The binder covers a mostly helical surface of the flagellar biosynthesis repressor FlbT from Hyphomonas. Leucines, alanines and threonines form much of this patch, with a loop aspartate at one end and an arginine at the other.

Target sequence: MPLKLSLKPGETFVVNGAVVRNGDRRGVLLLENQARVLREKDILRPTDATTPVRRAYFAVMQMYLLGEIDGPAYTQAAEAITTLLATVQSPAEREAVLEISADVAAADLYRALSRCRKLMALETNGAG

The design is a 63-residue minibinder that meets this surface with its second and third helices.

Starting binder sequence: MREAFEKVMREVGEAAALGTPASLEAAAFFDRQFKEIYAAGDEGKLRRFSGIFRFALRYLESQ

A model of the two together, with the target as the first chain:
Amino acid sequence: MPLKLSLKPGETFVVNGAVVRNGDRRGVLLLENQARVLREKDILRPTDATTPVRRAYFAVMQMYLLGEIDGPAYTQAAEAITTLLATVQSPAEREAVLEISADVAAADLYRALSRCRKLMALETNGAG
Amino acid sequence: MREAFEKVMREVGEAAALGTPASLEAAAFFDRQFKEIYAAGDEGKLRRFSGIFRFALRYLESQ
């Protein structure tokens, strides 16, 4: 089954590392094969990877965009996830980080990224 | 795969022996996951999860 991407005018996303921007009209793309897709809003720049959870997200994001489930990107992600584990304080946060590690081991990188985003949201909510 | 599994399960037991709440919690999680991975026969997942466990063990030992 092809993946269907509904695009707003001007919307940007990444497909297999290439940045793609939709033109002035709403559109639909059908990706006939598997591809590593990430919307621009979910891409973290290296300069924004300034907290342990953001560094873990960035490392997993590199695995995902590069399609690299073993090797240097995996090693970086494993180290970042473990560093994150060392910083979280609650049992719920530790469980969430361990779940991220399981997703990375399974190469379920999109789900790992989703879990990281949930933890990143807690940083902003917990800043008070 | 059997040798790798047996080695990592001994190491998980050593992590549990550290006795802290964090080490016991992590050891239980890794024990369950490694057993599931081994039952599924997924060599790649075993290798990757073992690598993550090695980094996690360093953290647990620093507690």
């Amino acid at each position: 089954m092809p993946l269907k991407l509904s695009l707003k005018p001007g919307e940007t996303f990444v497909v297999n590392g290439a940045v793609v921007r939709n033109g002035d009209r709403r559109g639909v793309l059908l990706l006939e094969n598997q591809a590593r897709v990430l919307r621009e809003k979910d891409i973290l720049r290296p300069t924004d990877a300034t907290t342990p959870v953001r560094r873990a997200y960035f490392a997993v994001m590199q695995m995902y965009l590069l399609g690299e489930i073993d090797g240097p990107a995996y090693t970086q992600a494993a180290e970042a996830i473990t560093t994150l584990l060392a910083t979280v304080q609650s049992p719920a946060e530790r469980e969430a980080v361990l779940e991220i590690s399981a997703d990375v081991a399974a190469a379920d990188l999109y789900r790992a990224l989703s879990r990281c985003r949930k933890l990143m949201a807690l940083e902003t909510n917990g800043a008070g | 795969m059997r040798e790798a599994f047996e080695k990592v399960m001994r190491e998980v037991g050593e992590a549990a022996a550290l006795g802290t709440p964090a080490s016991l919690e992590a050891a239980a999680f890794f024990d369950r996951q490694f057993k599931e991975i081994y039952a599924a026969g997924d060599e790649g997942k075993l290798r990757r999860f073992s690598g993550i466990f090695r980094f996690a063990l360093r953290y647990l030992e620093s507690q």

All structures and binding outcomes here come from computed models of the interface, not from measurements. Every mutation is in the binder, and each variant is made from, and compared with, the best design so far.

## Variant 1: F29→S

F29, on binder helix 2, rests against target L98. Does F29→S compromise binding?

Result: Yes, predicted binding is compromised, and F29 stays. The variant cannot be placed reliably on the target. Serine is probably too small and polar to cover the leucine as the ring does.

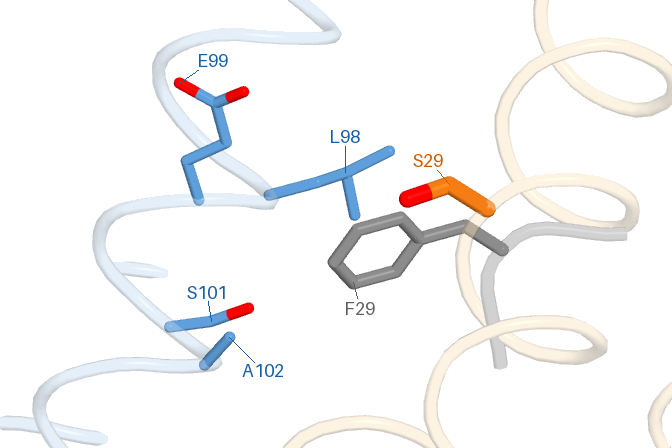
F29→S near target L98 and A102, with the old side chain gray, the new one orange and target residues blue. Dashes in these pictures mark polar contacts in a single prediction; only those that persist from model to model count as bonds in the text.

## Variant 2: Y59→F

Y59, on binder helix 3, lies against target L85 and A86. Should we expect Y59→F to leave binding intact, or change it?

Result: Change it, for the worse, by prediction, so Y59 stays. No dependable bound arrangement emerges. Only the hydroxyl is removed, which suggests that a polar tip matters here.

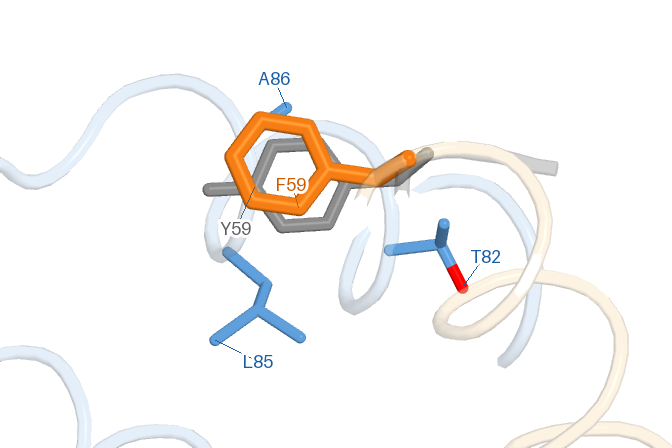
Y59→F beside target T82, L85 and A86.

## Variant 3: R48→K

R48, on helix 3, touches target I69, D70, Y74 and A105. It forms a salt bridge with D70 and a hydrogen bond to the A105 backbone, while its own backbone bonds to Y74. Can R48→K be regarded as beneficial?

Result: No, it is predicted to be detrimental, and R48 is retained. The binder's placement becomes uncertain. Lysine keeps the charge but likely cannot reproduce the hydrogen bonding of arginine's broad, flat guanidinium group.

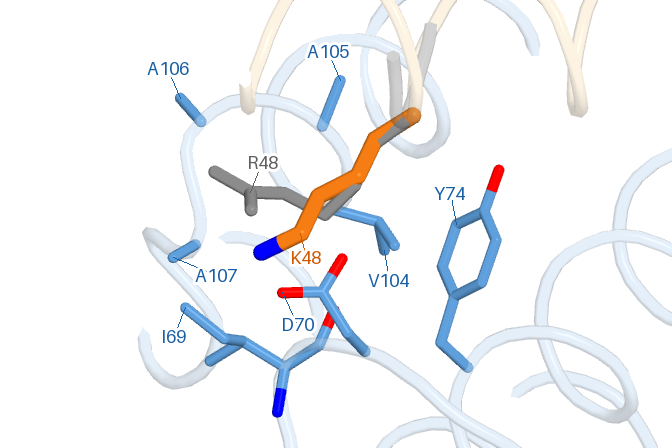
R48→K laid onto the earlier design's pose, near target I69, D70, Y74 and A105.

## Variant 4: A56→I

A56, on helix 3, only grazes target T82. Might the A56→I variant bind more poorly?

Result: No; it is expected to bind better, and becomes the best design so far. I56 nestles against target T82 and L85, plausibly filling space that alanine leaves empty. Elsewhere, binder F29 gains target A102 and binder Y59 gains T82, while this model loses R48's salt bridge to target D70 and binder I52's contact with target A78.

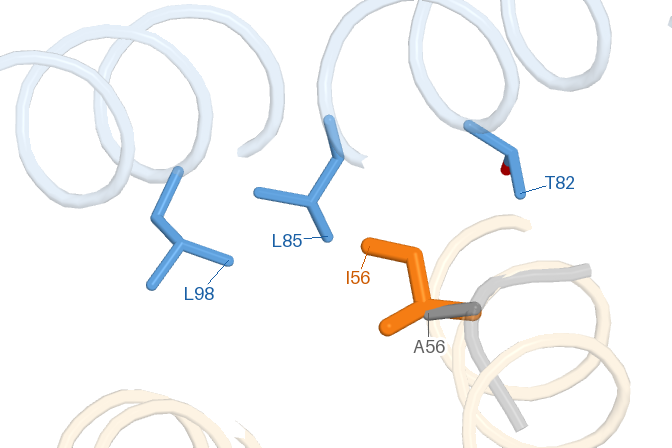
A56→I among target T82, L85 and L98.

## Variant 5: Y59→I

Binder Y59 now sits against target T82 and A86. Is Y59→I harmful or helpful?

Result: Very harmful, according to the prediction, so tyrosine remains. Modelling yields no trustworthy complex. Like phenylalanine, isoleucine lacks a polar tip, and its branching near the backbone may worsen the fit.

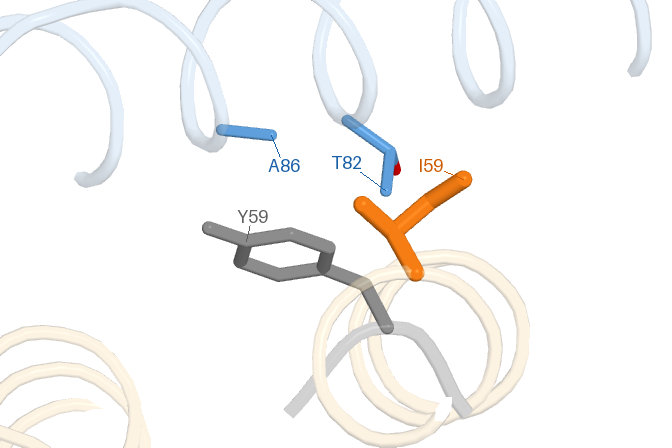
Y59→I next to target T82 and A86.

## Variant 6: Y59→K

Does Y59→K, which replaces the same tyrosine over target T82 and A86, compromise binding?

Result: No, predicted binding is intact, though without a gain the mutation is not kept. K59 touches both residues, and binder I52 regains target A78. Lysine's carbon chain and charged end may stand in for tyrosine's ring and hydroxyl.

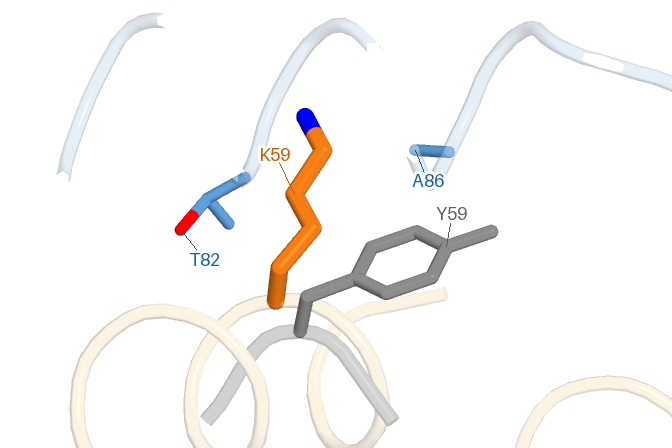
Y59→K next to target T82 and A86.

## Variant 7: A22→V

A22, on helix 2, makes no consistent contact with the target. Should we expect A22→V to leave binding intact, or change it?

Result: Change it, with a large predicted improvement, and V22 is carried forward. Valine reaches target R94. The stem of an arginine offers nonpolar surface, and covering it probably extends the interface.

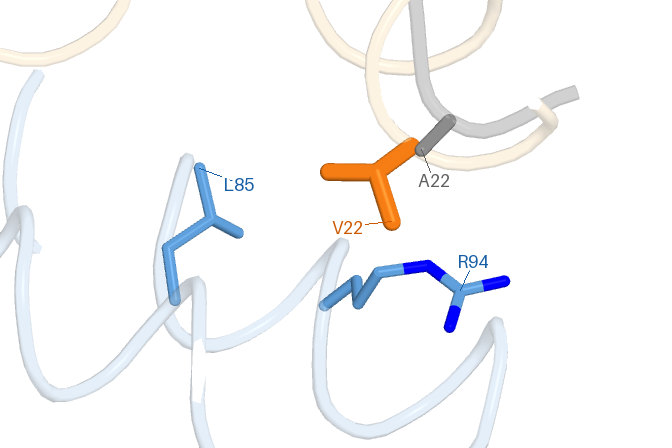
A22→V near target L85 and R94.

## Variant 8: R48→W

Binder R48 lies among target I69, D70, Y74 and A105, with its D70 salt bridge present again. Can R48→W be regarded as beneficial for engaging the target?

Result: No, it is computed to be strongly detrimental, and arginine stays. The variant has no convincing position on the target. Tryptophan is flat but bulky and uncharged, so this site appears to need arginine's charge and geometry together.

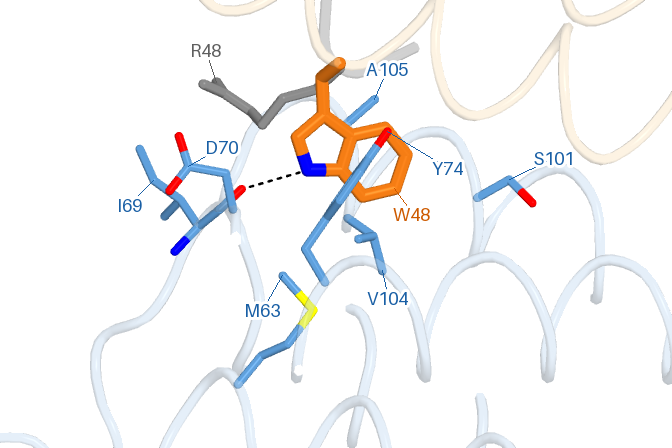
R48→W among target I69, D70, Y74 and A105.

## Variant 9: K45→R + F49→L

On helix 3, K45 touches target A105 and A106, and F49 covers target S101, A102 and A105. Might the K45→R + F49→L variant bind more poorly?

Result: No; better binding is predicted, and both mutations join the best design so far. R45 keeps lysine's partners, while L49 keeps S101 and A105 but gives up A102. These contacts do not explain the gain, and neither mutation can be credited alone.

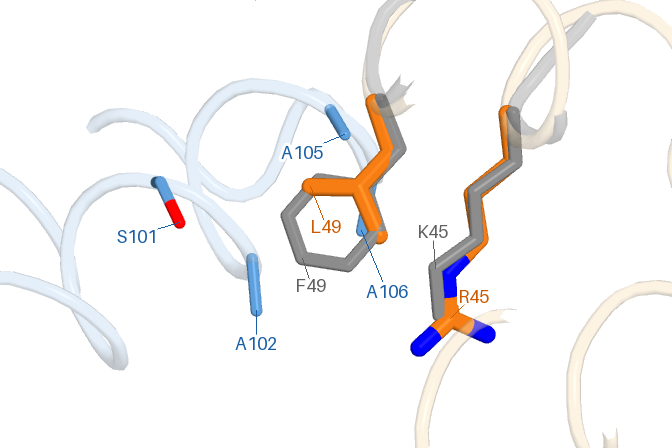
K45→R + F49→L beside target S101, A102, A105 and A106.

## Variant 10: L49→D

Binder L49 leans on target S101 and A105. Is L49→D harmful or helpful?

Result: Neither, by prediction, and leucine stays. D49 touches only A105. Tolerance of a charge suggests that this position is partly exposed to water.

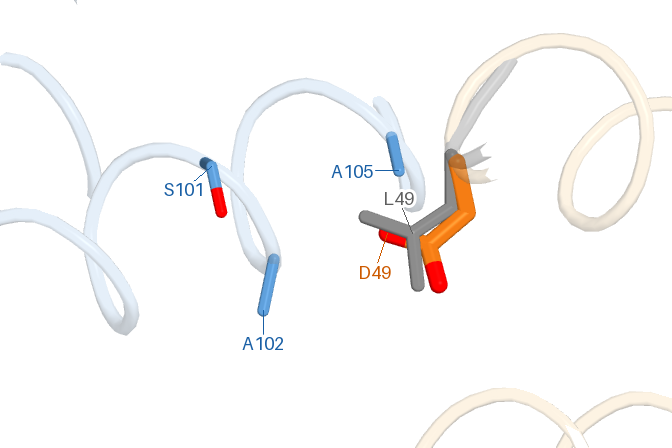
L49→D near target S101, A102 and A105.

## Variant 11: E25→Q + Y59→K

E25, on helix 2, forms a salt bridge with target R94, and Y59 touches target T82 and A86. Does E25→Q + Y59→K compromise binding?

Result: No, modelled binding is about the same, and the pair is not adopted. Q25 lies against target P91 and R94 and hydrogen-bonds to the P91 backbone and to target E95, which also gains a salt bridge from binder R32. K59 keeps tyrosine's partners. The new interactions may offset the lost bridge.

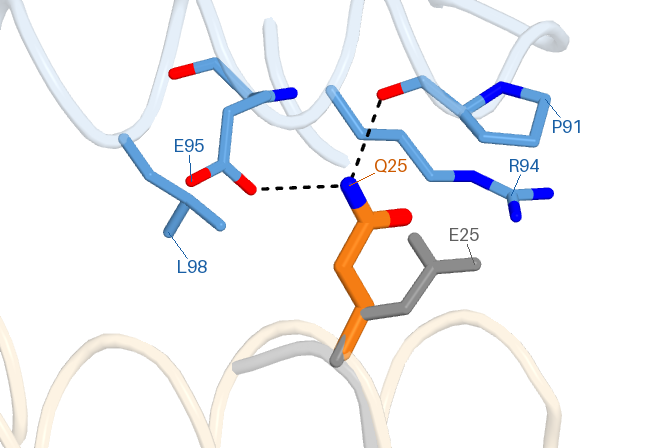
E25→Q near target P91, R94 and E95.

## Variant 12: F29→W

Binder F29 now spans target L98, E99 and A102. Should we expect F29→W to leave binding intact, or change it?

Result: Leave it intact, the models suggest, so F29 remains. W29 covers the same residues, and binder E25 adds packing against target P91 and R94. Given the loss with serine, a large ring seems useful, with phenylalanine already large enough.

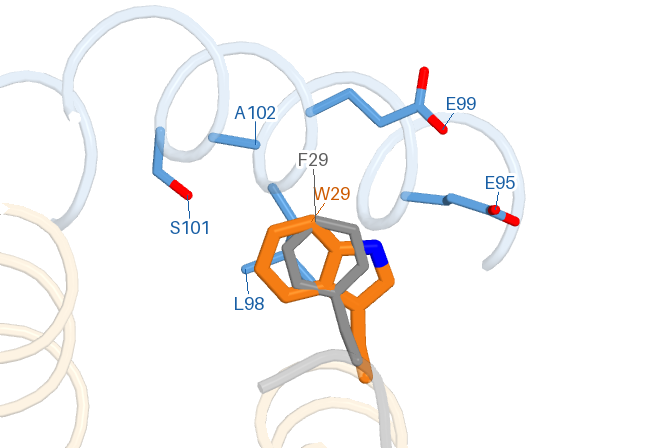
F29→W beside target L98, E99 and A102.

## Variant 13: E25→Q + F55→N

Binder E25 pairs with target R94, and F55, on helix 3, rests on target A78 and E79. Can E25→Q + F55→N be regarded as beneficial?

Result: No, it is predicted to be inconsequential and is set aside. Q25 again engages target P91, R94 and E95, and binder R32 again pairs with E95. N55 only brushes target A78, E79 and T82, so the ring at 55 may contribute little.

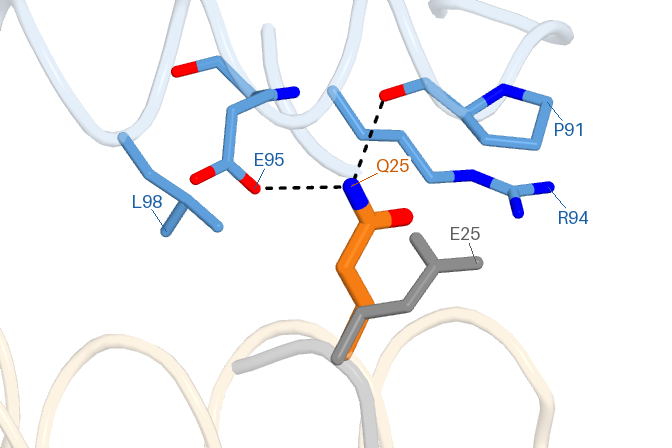
E25→Q beside target P91, R94, E95 and L98.

## Variant 14: L49→A

Binder L49 contacts target S101 and A105. Might the L49→A variant bind more poorly?

Result: No; similar binding is expected, and L49 stays. A49 scarcely reaches A105. Binder Q33 gains target A102 and binder F55 gains target T75 and T82, while binder F30 loses target L98. As with aspartate, leucine's packing appears dispensable.

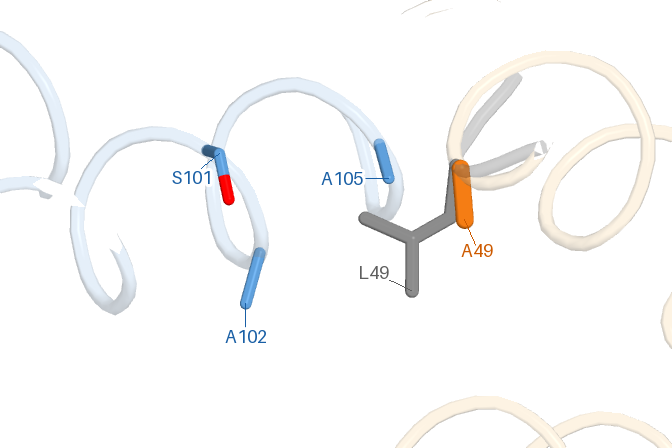
L49→A near target S101, A102 and A105.

## Variant 15: F55→S + Y59→E

Binder F55 covers target A78 and E79, and binder Y59 covers target T82 and A86. Is F55→S + Y59→E harmful or helpful?

Result: Neither, as modelled, and the pair is not kept. S55 hydrogen-bonds to T82 and E59 retains tyrosine's partners, while the backbone of binder I52 loses its hydrogen bond to target Y74. Glutamate fits the apparent preference for a polar tip at 59.

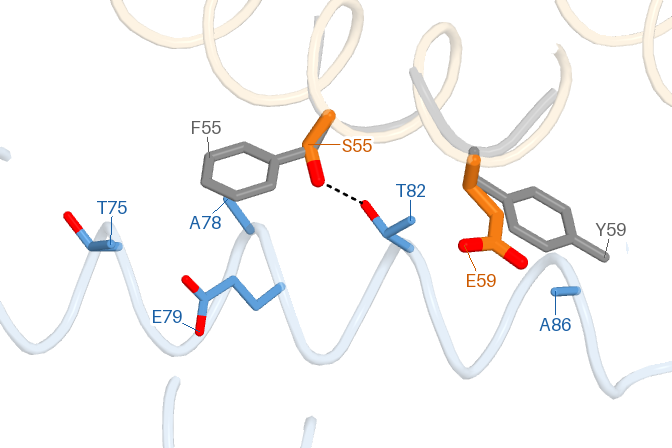
F55→S + Y59→E along target A78, E79, T82 and A86.

## Variant 16: V22→E + Y59→E

Binder V22 touches target R94, and binder Y59 touches target T82 and A86. Does V22→E + Y59→E compromise binding?

Result: No, predicted binding holds level, and the best design so far is unchanged. Both glutamates keep the earlier contacts. E22 lies against R94 with no salt bridge evident, so reaching farther than alanine may matter more than being nonpolar.

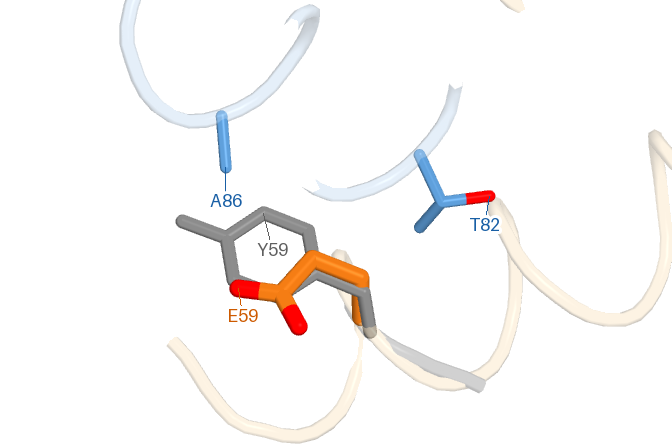
Y59→E next to target T82 and A86.

## Variant 17: I56→V

Binder I56 fits against target T82 and L85. Should we expect I56→V to leave binding intact, or change it?

Result: Leave it intact, by prediction, and I56 is retained. Valine is one carbon smaller yet still meets both residues, apparently supplying the bulk that alanine lacks.

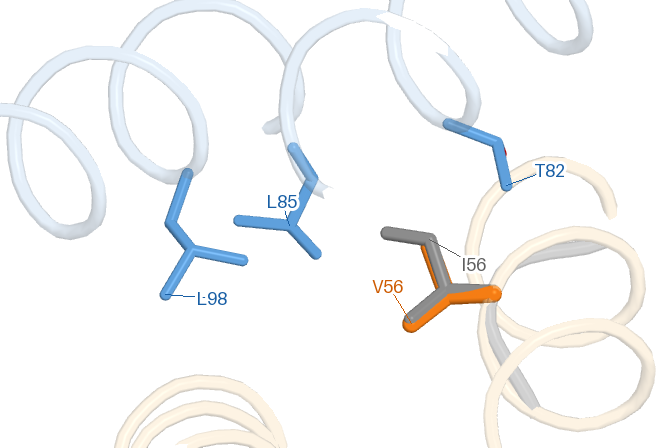
I56→V among target T82, L85 and L98.

## Variant 18: E25→K

Binder E25 makes a salt bridge with target R94. Can the charge reversal E25→K be regarded as beneficial?

Result: No, its computed effect is inconsequential, and E25 stays. K25 instead lies against target E95 and forms a salt bridge with it, and binder F55 gains target T82. With both charges nearby, the target seems able to partner either one.

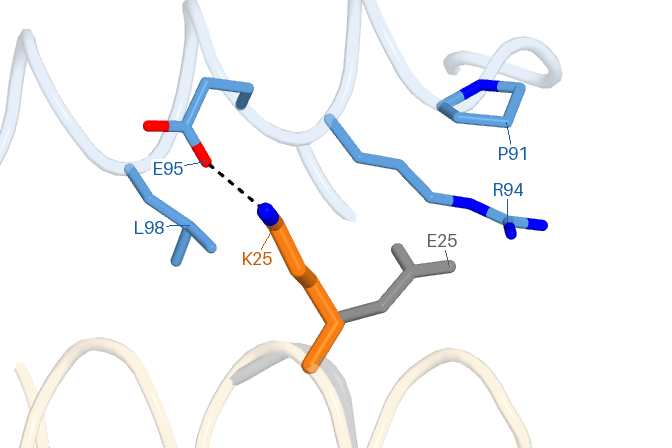
E25→K near target P91, R94 and E95.

## Variant 19: R45→E

Binder R45 lies across target A105 and A106. Might the R45→E variant bind more poorly?

Result: No; binding is expected to be similar, and R45 remains. E45 touches the same alanines, suggesting that the side chain's carbon stem matters more than its charge.

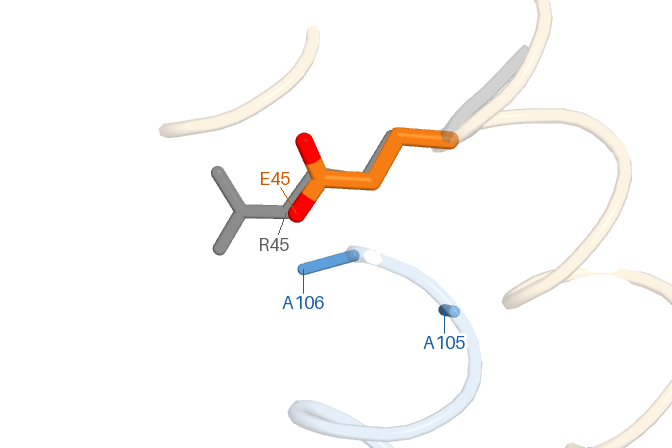
R45→E beside target A105 and A106.

## The final design and what the target favors

The best design overall is variant 9, which carries A22→V + K45→R + F49→L + A56→I. It is predicted to bind far better than the start, and its interface is modelled with confidence.

Final binder sequence: MREAFEKVMREVGEAAALGTPVSLEAAAFFDRQFKEIYAAGDEGRLRRLSGIFRFILRYLESQ

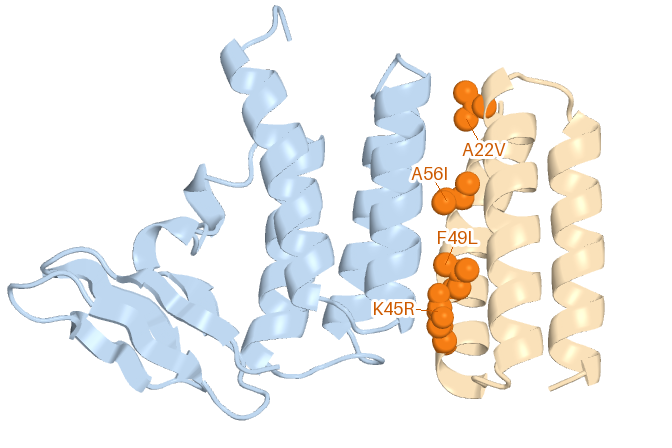
The whole final complex, with the target pale blue, the binder pale orange and side chains that differ from the start as orange spheres.

The predictions favor arginine at binder position 48, linking target D70 to the backbone of target A105, and a large aromatic at 29 over target L98 and A102. They also favor isoleucine or valine at 56 against target T82 and L85, and a side chain at 22 that reaches target R94, such as valine or glutamate. Position 59 does best with a long side chain ending in a polar group. Binder F30, R47 and I52 contact target L98, D70 and Y74 respectively, but their preferences are untested.

Binder positions 25, 45, 49 and 55 accept varied chemistry, although R45 with L49 is favored over K45 with F49. For predicted binding, the choices to avoid are lysine or tryptophan at 48, serine at 29, wholly nonpolar side chains at 59, and alanine at 22 or 56.